Minibinder variants against a Kocuria DeoR family regulator

A leucine on a surface helix is the landmark of this site on a DeoR family transcriptional regulator from Kocuria. Valines and acidic residues flank it, and loops bearing prolines and serines extend the surface.

Target sequence: MELSPRDAQAIEAARLHYQRGLSQTDVARQLSLSRPTVSKLIQHAKDRGFVSIEIHDPRAVSSDVGRELCVRFGLAQARVVATADTEDELLHELGGMGAQVLEENVADGDLVGITWGRTMRALAQALTPQPRTGVHMVQLKGGSSLASPVAGHHETVRLLCAAFDAYPHTLPLPVLFDSPEVKRLVEQDRHLKYVLDLGRSARTAVFTVGPAGRDAPLITRDYLTVEEREAVAELAVGDLCSHFITADGRPAVPTLDARTVALPLEALREKELRLCVAGGAPKVPALRAALRSGYVSHLVTDERTARAVLAEPRGTTP

Starting minibinder, 65 residues: GVDPLALFYIMVSIAKKEKDRKLMYKFAKSQLKYYKENPLSFGTEEEYQELLAATRRVAKEYKGN

The predicted pose of the binder on its target:
Amino acid sequence: MELSPRDAQAIEAARLHYQRGLSQTDVARQLSLSRPTVSKLIQHAKDRGFVSIEIHDPRAVSSDVGRELCVRFGLAQARVVATADTEDELLHELGGMGAQVLEENVADGDLVGITWGRTMRALAQALTPQPRTGVHMVQLKGGSSLASPVAGHHETVRLLCAAFDAYPHTLPLPVLFDSPEVKRLVEQDRHLKYVLDLGRSARTAVFTVGPAGRDAPLITRDYLTVEEREAVAELAVGDLCSHFITADGRPAVPTLDARTVALPLEALREKELRLCVAGGAPKVPALRAALRSGYVSHLVTDERTARAVLAEPRGTTP
Amino acid sequence: GVDPLALFYIMVSIAKKEKDRKLMYKFAKSQLKYYKENPLSFGTEEEYQELLAATRRVAKEYKGN
Repeated sequence: MELSPRDAQAIEAARLHYQRGLSQTDVARQLSLSRPTVSKLIQHAKDRGFVSIEIHDPRAVSSDVGRELCVRFGLAQARVVATADTEDELLHELGGMGAQVLEENVADGDLVGITWGRTMRALAQALTPQPRTGVHMVQLKGGSSLASPVAGHHETVRLLCAAFDAYPHTLPLPVLFDSPEVKRLVEQDRHLKYVLDLGRSARTAVFTVGPAGRDAPLITRDYLTVEEREAVAELAVGDLCSHFITADGRPAVPTLDARTVALPLEALREKELRLCVAGGAPKVPALRAALRSGYVSHLVTDERTARAVLAEPRGTTP
Repeated sequence: GVDPLALFYIMVSIAKKEKDRKLMYKFAKSQLKYYKENPLSFGTEEEYQELLAATRRVAKEYKGN
């Protein structure tokens, strides 16, 4: 892209005004221009796409529903997007808003725990360059077997790190081992333990919830024993960070968790910022359980999912 | 990101410390399955094939002993 002299002036004026915080009068003084000329240059920068401004009005279409979610579940924030007609459109909307919330909440020096999946990939794909200094991204759980490489955790980690100029910390392990003794063995390695301990210490986690039963990820159908599949079908409302959970947010199958490489649910609950991005009817039971159980501080969802979550009675004892 | 050969040498380091040969065989098999199921996650094609080959050698060394 070739810049005209006016384009260059517009970028400089916009940088001084938006990034450096100078008033248009101060920009005019610094550039030896009139204030009306600075105003036109800033408008030119917007018109050319050098600057984009987005207003997130909490009073918008979803403000009442988002506010009710925060009151009902003790959330610091809830962002509710319009429900889309297709799953791909819904993932796009959820990913876009999730990216914005993450961009607003990642500061220099942060350690951010991340997960993977279609929703997390949509979030990562929606990020714009938001360089930070000293940001670290840490994988909170092992990888899964994937039919498609585009759903893999490596691409999600790459995109998140590229957006924030962050340093990755990954686990070269599956999320499920066949043997709890093998899991215990690998968790004793000091290099792998270091990454797991970073995940426990991270103040921030970004995650989604998954459905149970027929809608569970392919990995759970192929890697569980018959007894474990029956227990999941009977007891779980879905998964949270690769842990199948009951309606009250407790581990549904503790013997399965014993062979799962993932952040413990108690460590997740203790984090300062717990950003959940989730939507769609199959996720409603797991999302409700996560919300009732204190696993979420910041929620991104769509209006239909939000209303479905709220339609149940306030719930029983936490 | 993560160097595939560095990942393998972490596994070998565990193997040298852990004396339960049957446990090491199970670990090597689990990693081999994971690598095969994620071929695009472990560097270039050449690096990936080296990782597979090295992991197969560990599995063979610990099999039956």

All structures and effects on binding described here are computed predictions, not laboratory measurements.

The leucine is target L185. At the start, I14 and E18 of the binder's first helix lie against it, as does L23 of the second helix. That second helix continues past target F177 to the loops around P172 and S145. Each swap is made on the incumbent, the best design so far.

Design 1. Entry for E18->Q; relative to the starting design, predicted binding deteriorates. The first-helix glutamate rests against target L185. Glutamine keeps its approximate shape and removes the charge, but the variant cannot be placed reliably on the target, so no new contacts are available to explain the loss. E18 stays.

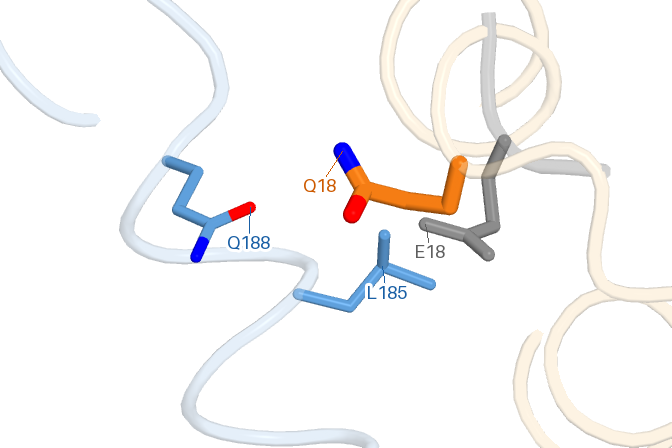
E18->Q laid onto the earlier pose near target L185 and Q188, with the old side chain gray, the new one orange and target residues blue. Dashes in these pictures mark polar contacts in a single prediction; the discussion ignores those that don't recur across predictions.

Design 2. After L23->K, the binder is expected to show a large loss in affinity. The second-helix leucine touches target E181, V182 and L185, whereas the lysine variant has no dependable pose. A charge is probably costly against valine and leucine, even with a glutamate nearby. L23 stays.

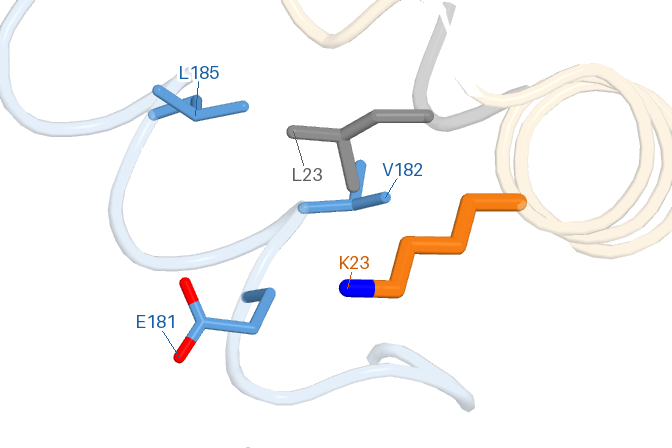
L23->K beside target E181, V182 and L185.

Design 3. Flag on L23->I: possibly no change in predicted affinity. Isoleucine meets the same target residues, E181, V182 and L185, while binder V2 loses touch with target T170. Taken with the lysine result, this suggests that hydrophobic character matters more here than the pattern of branching. The incumbent keeps leucine.

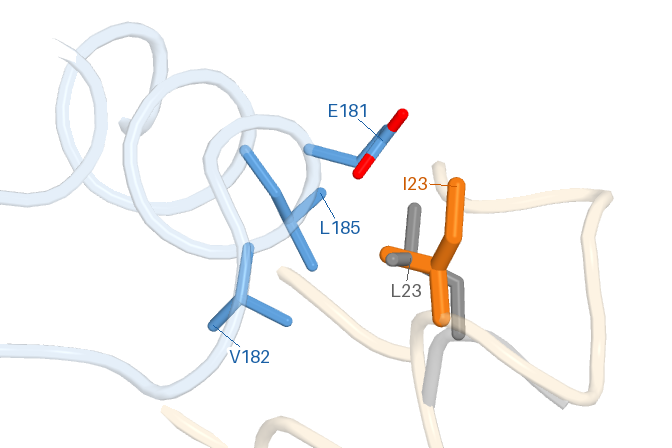
L23->I beside target E181, V182 and L185.

Design 4. The modelled interface after I10->S is plausibly more stable. This first-helix position trades contact with target H191 and L192 for a hydrogen bond to D189. Nearby, binder V2 moves from target T170 to H191, binder L7 gains target L192, and binder M11 gains target V186. A polar partner may suit the aspartate while letting the neighbours settle. S10 is carried forward.

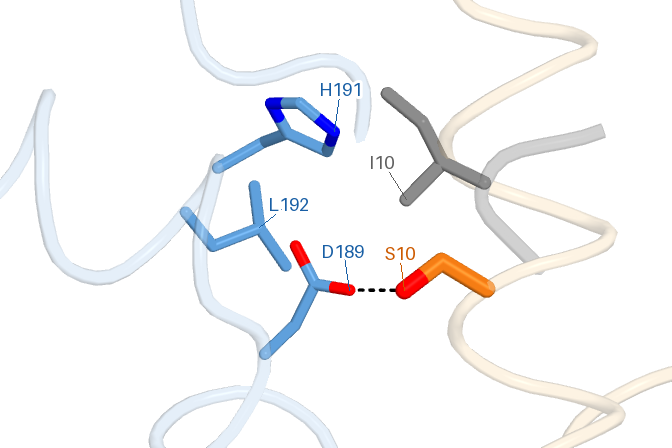
I10->S with target D189, H191 and L192.

Design 5. Entry for A15->I; relative to the incumbent, predicted binding improves greatly. Both side chains reach target L185 from the first helix, but isoleucine offers more nonpolar surface and probably covers the leucine more fully. Elsewhere, binder L7, E18 and E37 gain contacts with target H191, L185 and Y223, respectively, while binder M11 leaves target D189 and binder F27 leaves target L185. I15 joins the incumbent.

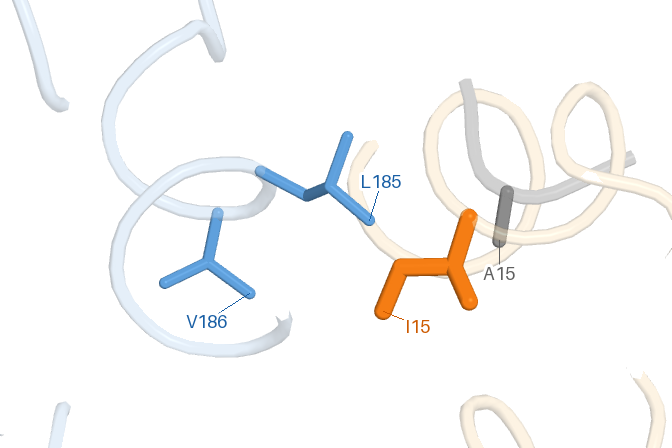
A15->I next to target L185 and V186.

Design 6. After Y34->W, the binder is predicted to lose affinity. The second-helix tyrosine lies among target G143, P172, L173 and P174 and hydrogen bonds to H153. Tryptophan keeps those loop contacts but gives up H153 and bonds to S145 instead. Binder S30 also leaves target F177, and binder Q31 loses its bond to the target P172 backbone, suggesting that the larger ring unsettles the helix. Y34 stays.

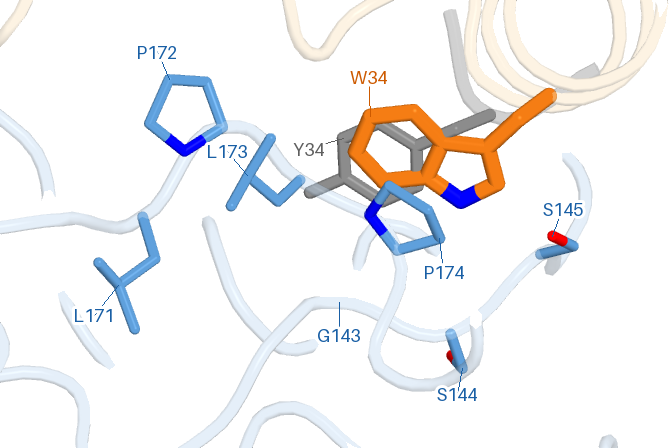
Y34->W among target G143, S144, S145 and L171 through P174.

Design 7. Flag on E18->P: a possible large loss in predicted affinity. Glutamate touches target L185, though it sits near the like charge of E181. Proline makes no lasting contact with the target, and the binder adopts a different pose. Lacking a backbone amide hydrogen, proline may distort the first helix, outweighing any relief from charge repulsion. E18 stays.

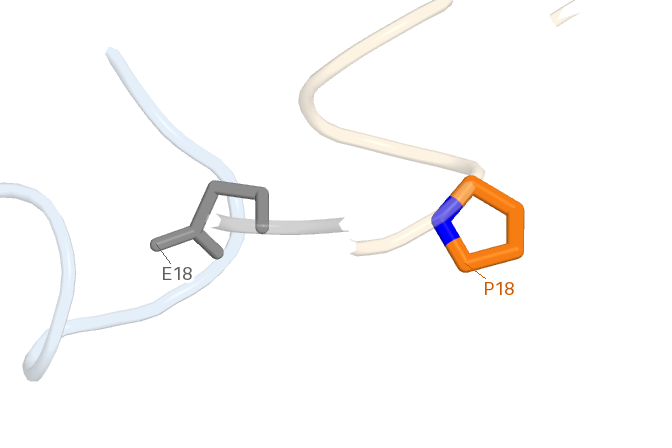
E18->P with the old binder laid onto the new pose and no target residue close enough to draw.

Design 8. The computed interface after L7->Y is plausibly less stable. From the first helix, leucine spans target P172, H191 and L192; tyrosine keeps P172 and adds L173 but abandons the other two. Binder I15, F27 and S30 also lose their respective contacts with target L185, V186 and F177. The ring may be too bulky for both helices to sit close. L7 stays.

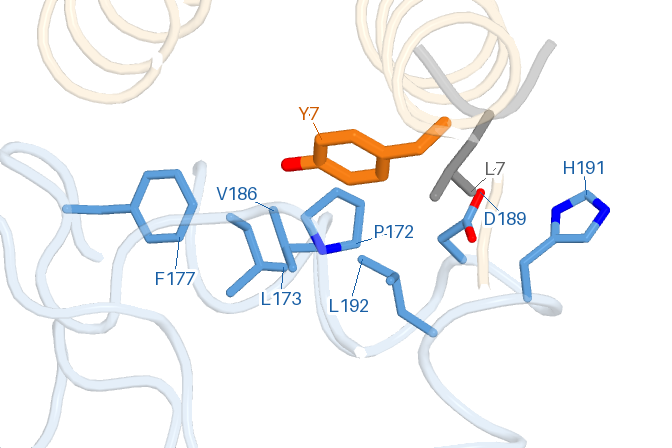
L7->Y with target P172, L173, F177, V186, D189, H191 and L192.

Design 9. Entry for M11->I; predicted binding remains about level with the incumbent. The first-helix methionine contacts target L173, V186 and L192, and isoleucine exchanges L173 for D189. Binder I14 picks up target Q188, while binder L7 and E37 let go of target H191 and Y223. Either hydrophobic side chain seems adequate over target V186 and L192. The incumbent keeps M11.

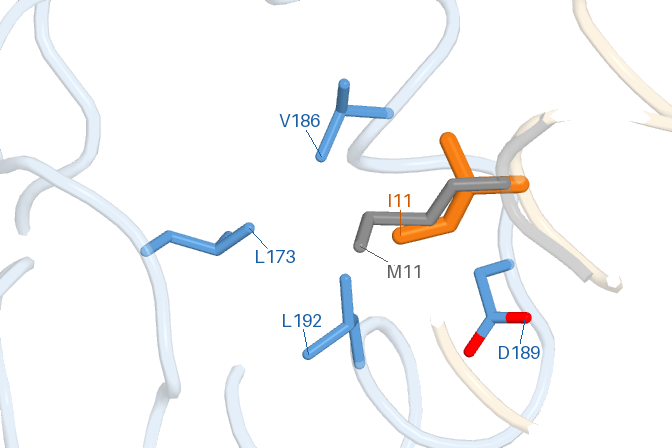
M11->I among target L173, V186, D189 and L192.

Design 10. After S10->R, the binder is expected to match the incumbent in affinity. The hydrogen bond to target D189 becomes a salt bridge, but arginine also approaches the positive charge of target R190, and the two effects may cancel. Binder L7 shifts from target H191 to D189, and binder E37 loses its bond to target Y223. S10 stays.

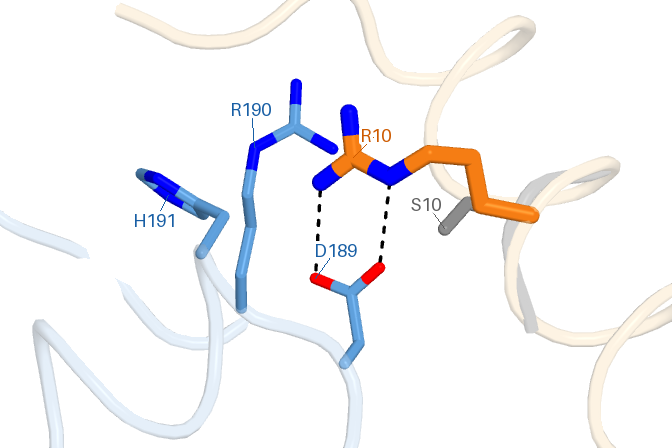
S10->R near target D189, R190 and H191.

Design 11. Flag on S30->A: a possible gain in predicted affinity. Both residues sit against target F177 from the second helix, and the only contact change is the loss of the hydrogen bond between binder E37 and target Y223. The contacts alone do not explain the gain. Alanine may be a better neighbour for the phenyl ring, and it generally favors helices more than serine does. A30 is carried forward.

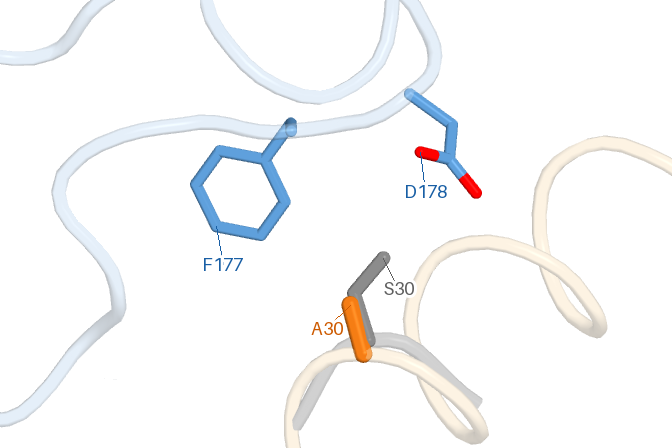
S30->A beside target F177 and D178.

Design 12. The modelled interface after V2->I is plausibly as stable as before. This loop residue near the binder's N terminus leans on target H191 in either form. The extra carbon finds no new partner, and the incumbent keeps V2.

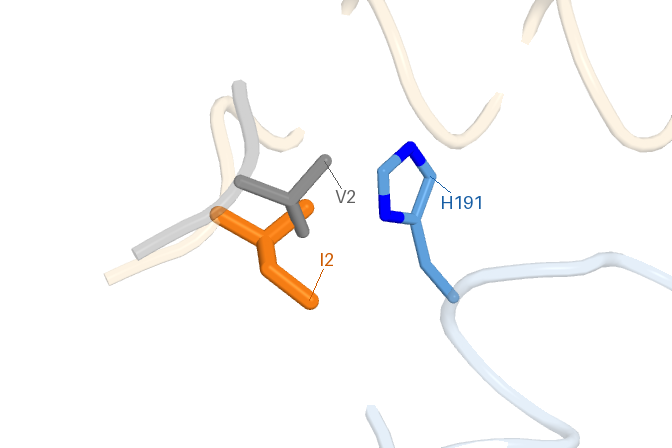
V2->I next to target H191.

Design 13. Entry for E37->A; relative to the incumbent, predicted binding improves. Glutamate, at the end of the second helix, touches target S145, whereas alanine touches both S145 and L146. Binder K33 exchanges its hydrogen bond to target Y223 for contact with S145, and binder Y34 and L23 gain target S144 and L185, respectively. A small, uncharged side chain probably lets the helix approach the target loop more closely. A37 joins the incumbent.

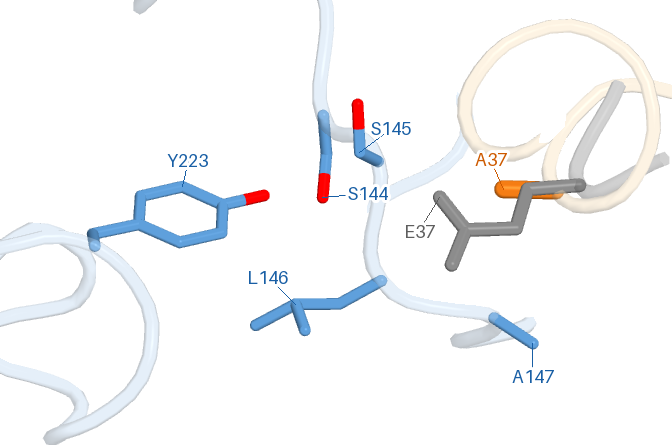
E37->A with target S144, S145, L146, A147 and Y223.

Design 14. After V2->A, the binder shows predicted parity in affinity with the incumbent. Alanine still reaches target H191, and the other contacts hold. With valine, isoleucine and alanine faring alike, size appears to matter little over this range. V2 stays.

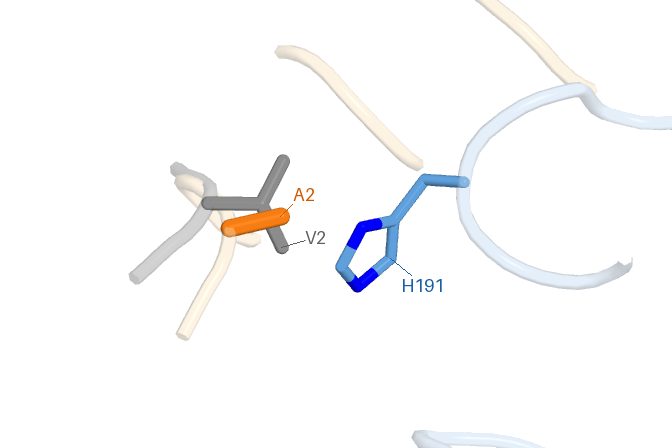
V2->A next to target H191.

Design 15. Flag on I15->Y: a possible loss in predicted affinity. Isoleucine touches target L185 alone, while tyrosine also reaches V182 and V186 and hydrogen bonds to their backbone. Binder M11, I14 and K26 gain contacts too, but binder L23 loses target V182 and L185, and binder F27 loses target V182. The ring seems to win its place by displacing the second helix's hydrophobic side chains. I15 stays.

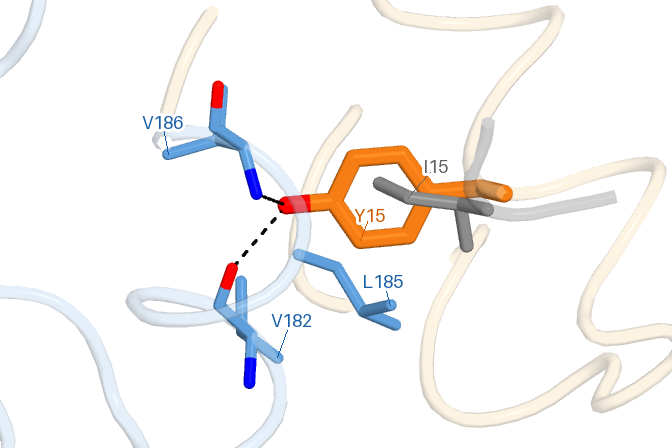
I15->Y beside target V182, L185 and V186.

Design 16. The computed interface after L40->K is plausibly as stable as before. Either loop residue rests on target H154 and hydrogen bonds to it through the binder's backbone, which may explain the indifference to side chain. Binder K33 regains its bond to target Y223 without evident benefit. The incumbent keeps L40.

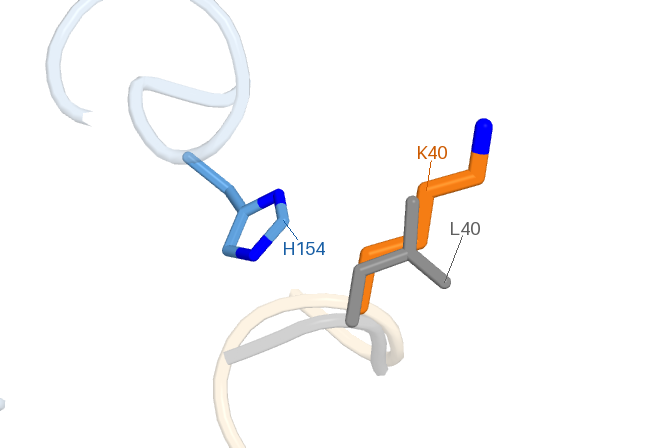
L40->K next to target H154.

The best design overall is design 13, which carries I10->S, A15->I, S30->A and E37->A. It is predicted to bind far better than the start, and its interface is modelled with confidence.

Final sequence: GVDPLALFYSMVSIIKKEKDRKLMYKFAKAQLKYYKANPLSFGTEEEYQELLAATRRVAKEYKGN

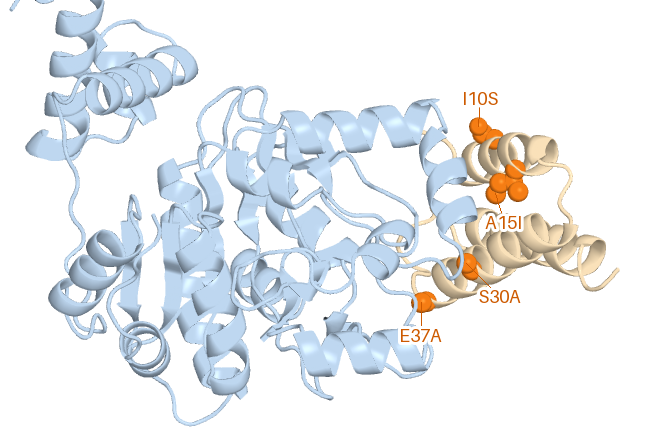
The whole final complex, with the target pale blue, the binder pale orange and side chains that differ from the start as orange spheres.

The predictions favor a binder that covers the target's hydrophobic helical surface with medium-sized aliphatic side chains. That means isoleucine at binder position 15 against target L185, leucine or isoleucine at 23 against V182 and L185, methionine or isoleucine at 11 against V186 and L192, and leucine at 7 between P172 and L192. Binder position 10 does better with a polar partner for target D189, either serine or arginine, and position 18 with its glutamate.

Along the target's loops, the predictions favor alanine at binder positions 30 and 37, facing target F177 and the S145 and L146 pair, respectively. Between them, binder Y34 lies over target P172 through P174 and bonds to H153. Binder I14, F27 and F42 add nonpolar contacts, and Q31 and N38 bond to the target's backbone, but these positions go unvaried, so their preferences are unknown. Binder positions 2 and 40 tolerate the swaps tried.

The predictions disfavor tyrosine at binder positions 7 and 15, tryptophan at 34, lysine at 23, and glutamine or proline at 18. Each larger ring tried makes new contacts while costing its neighbours some of theirs, so a side chain at this site is best judged by how well both helices sit around it.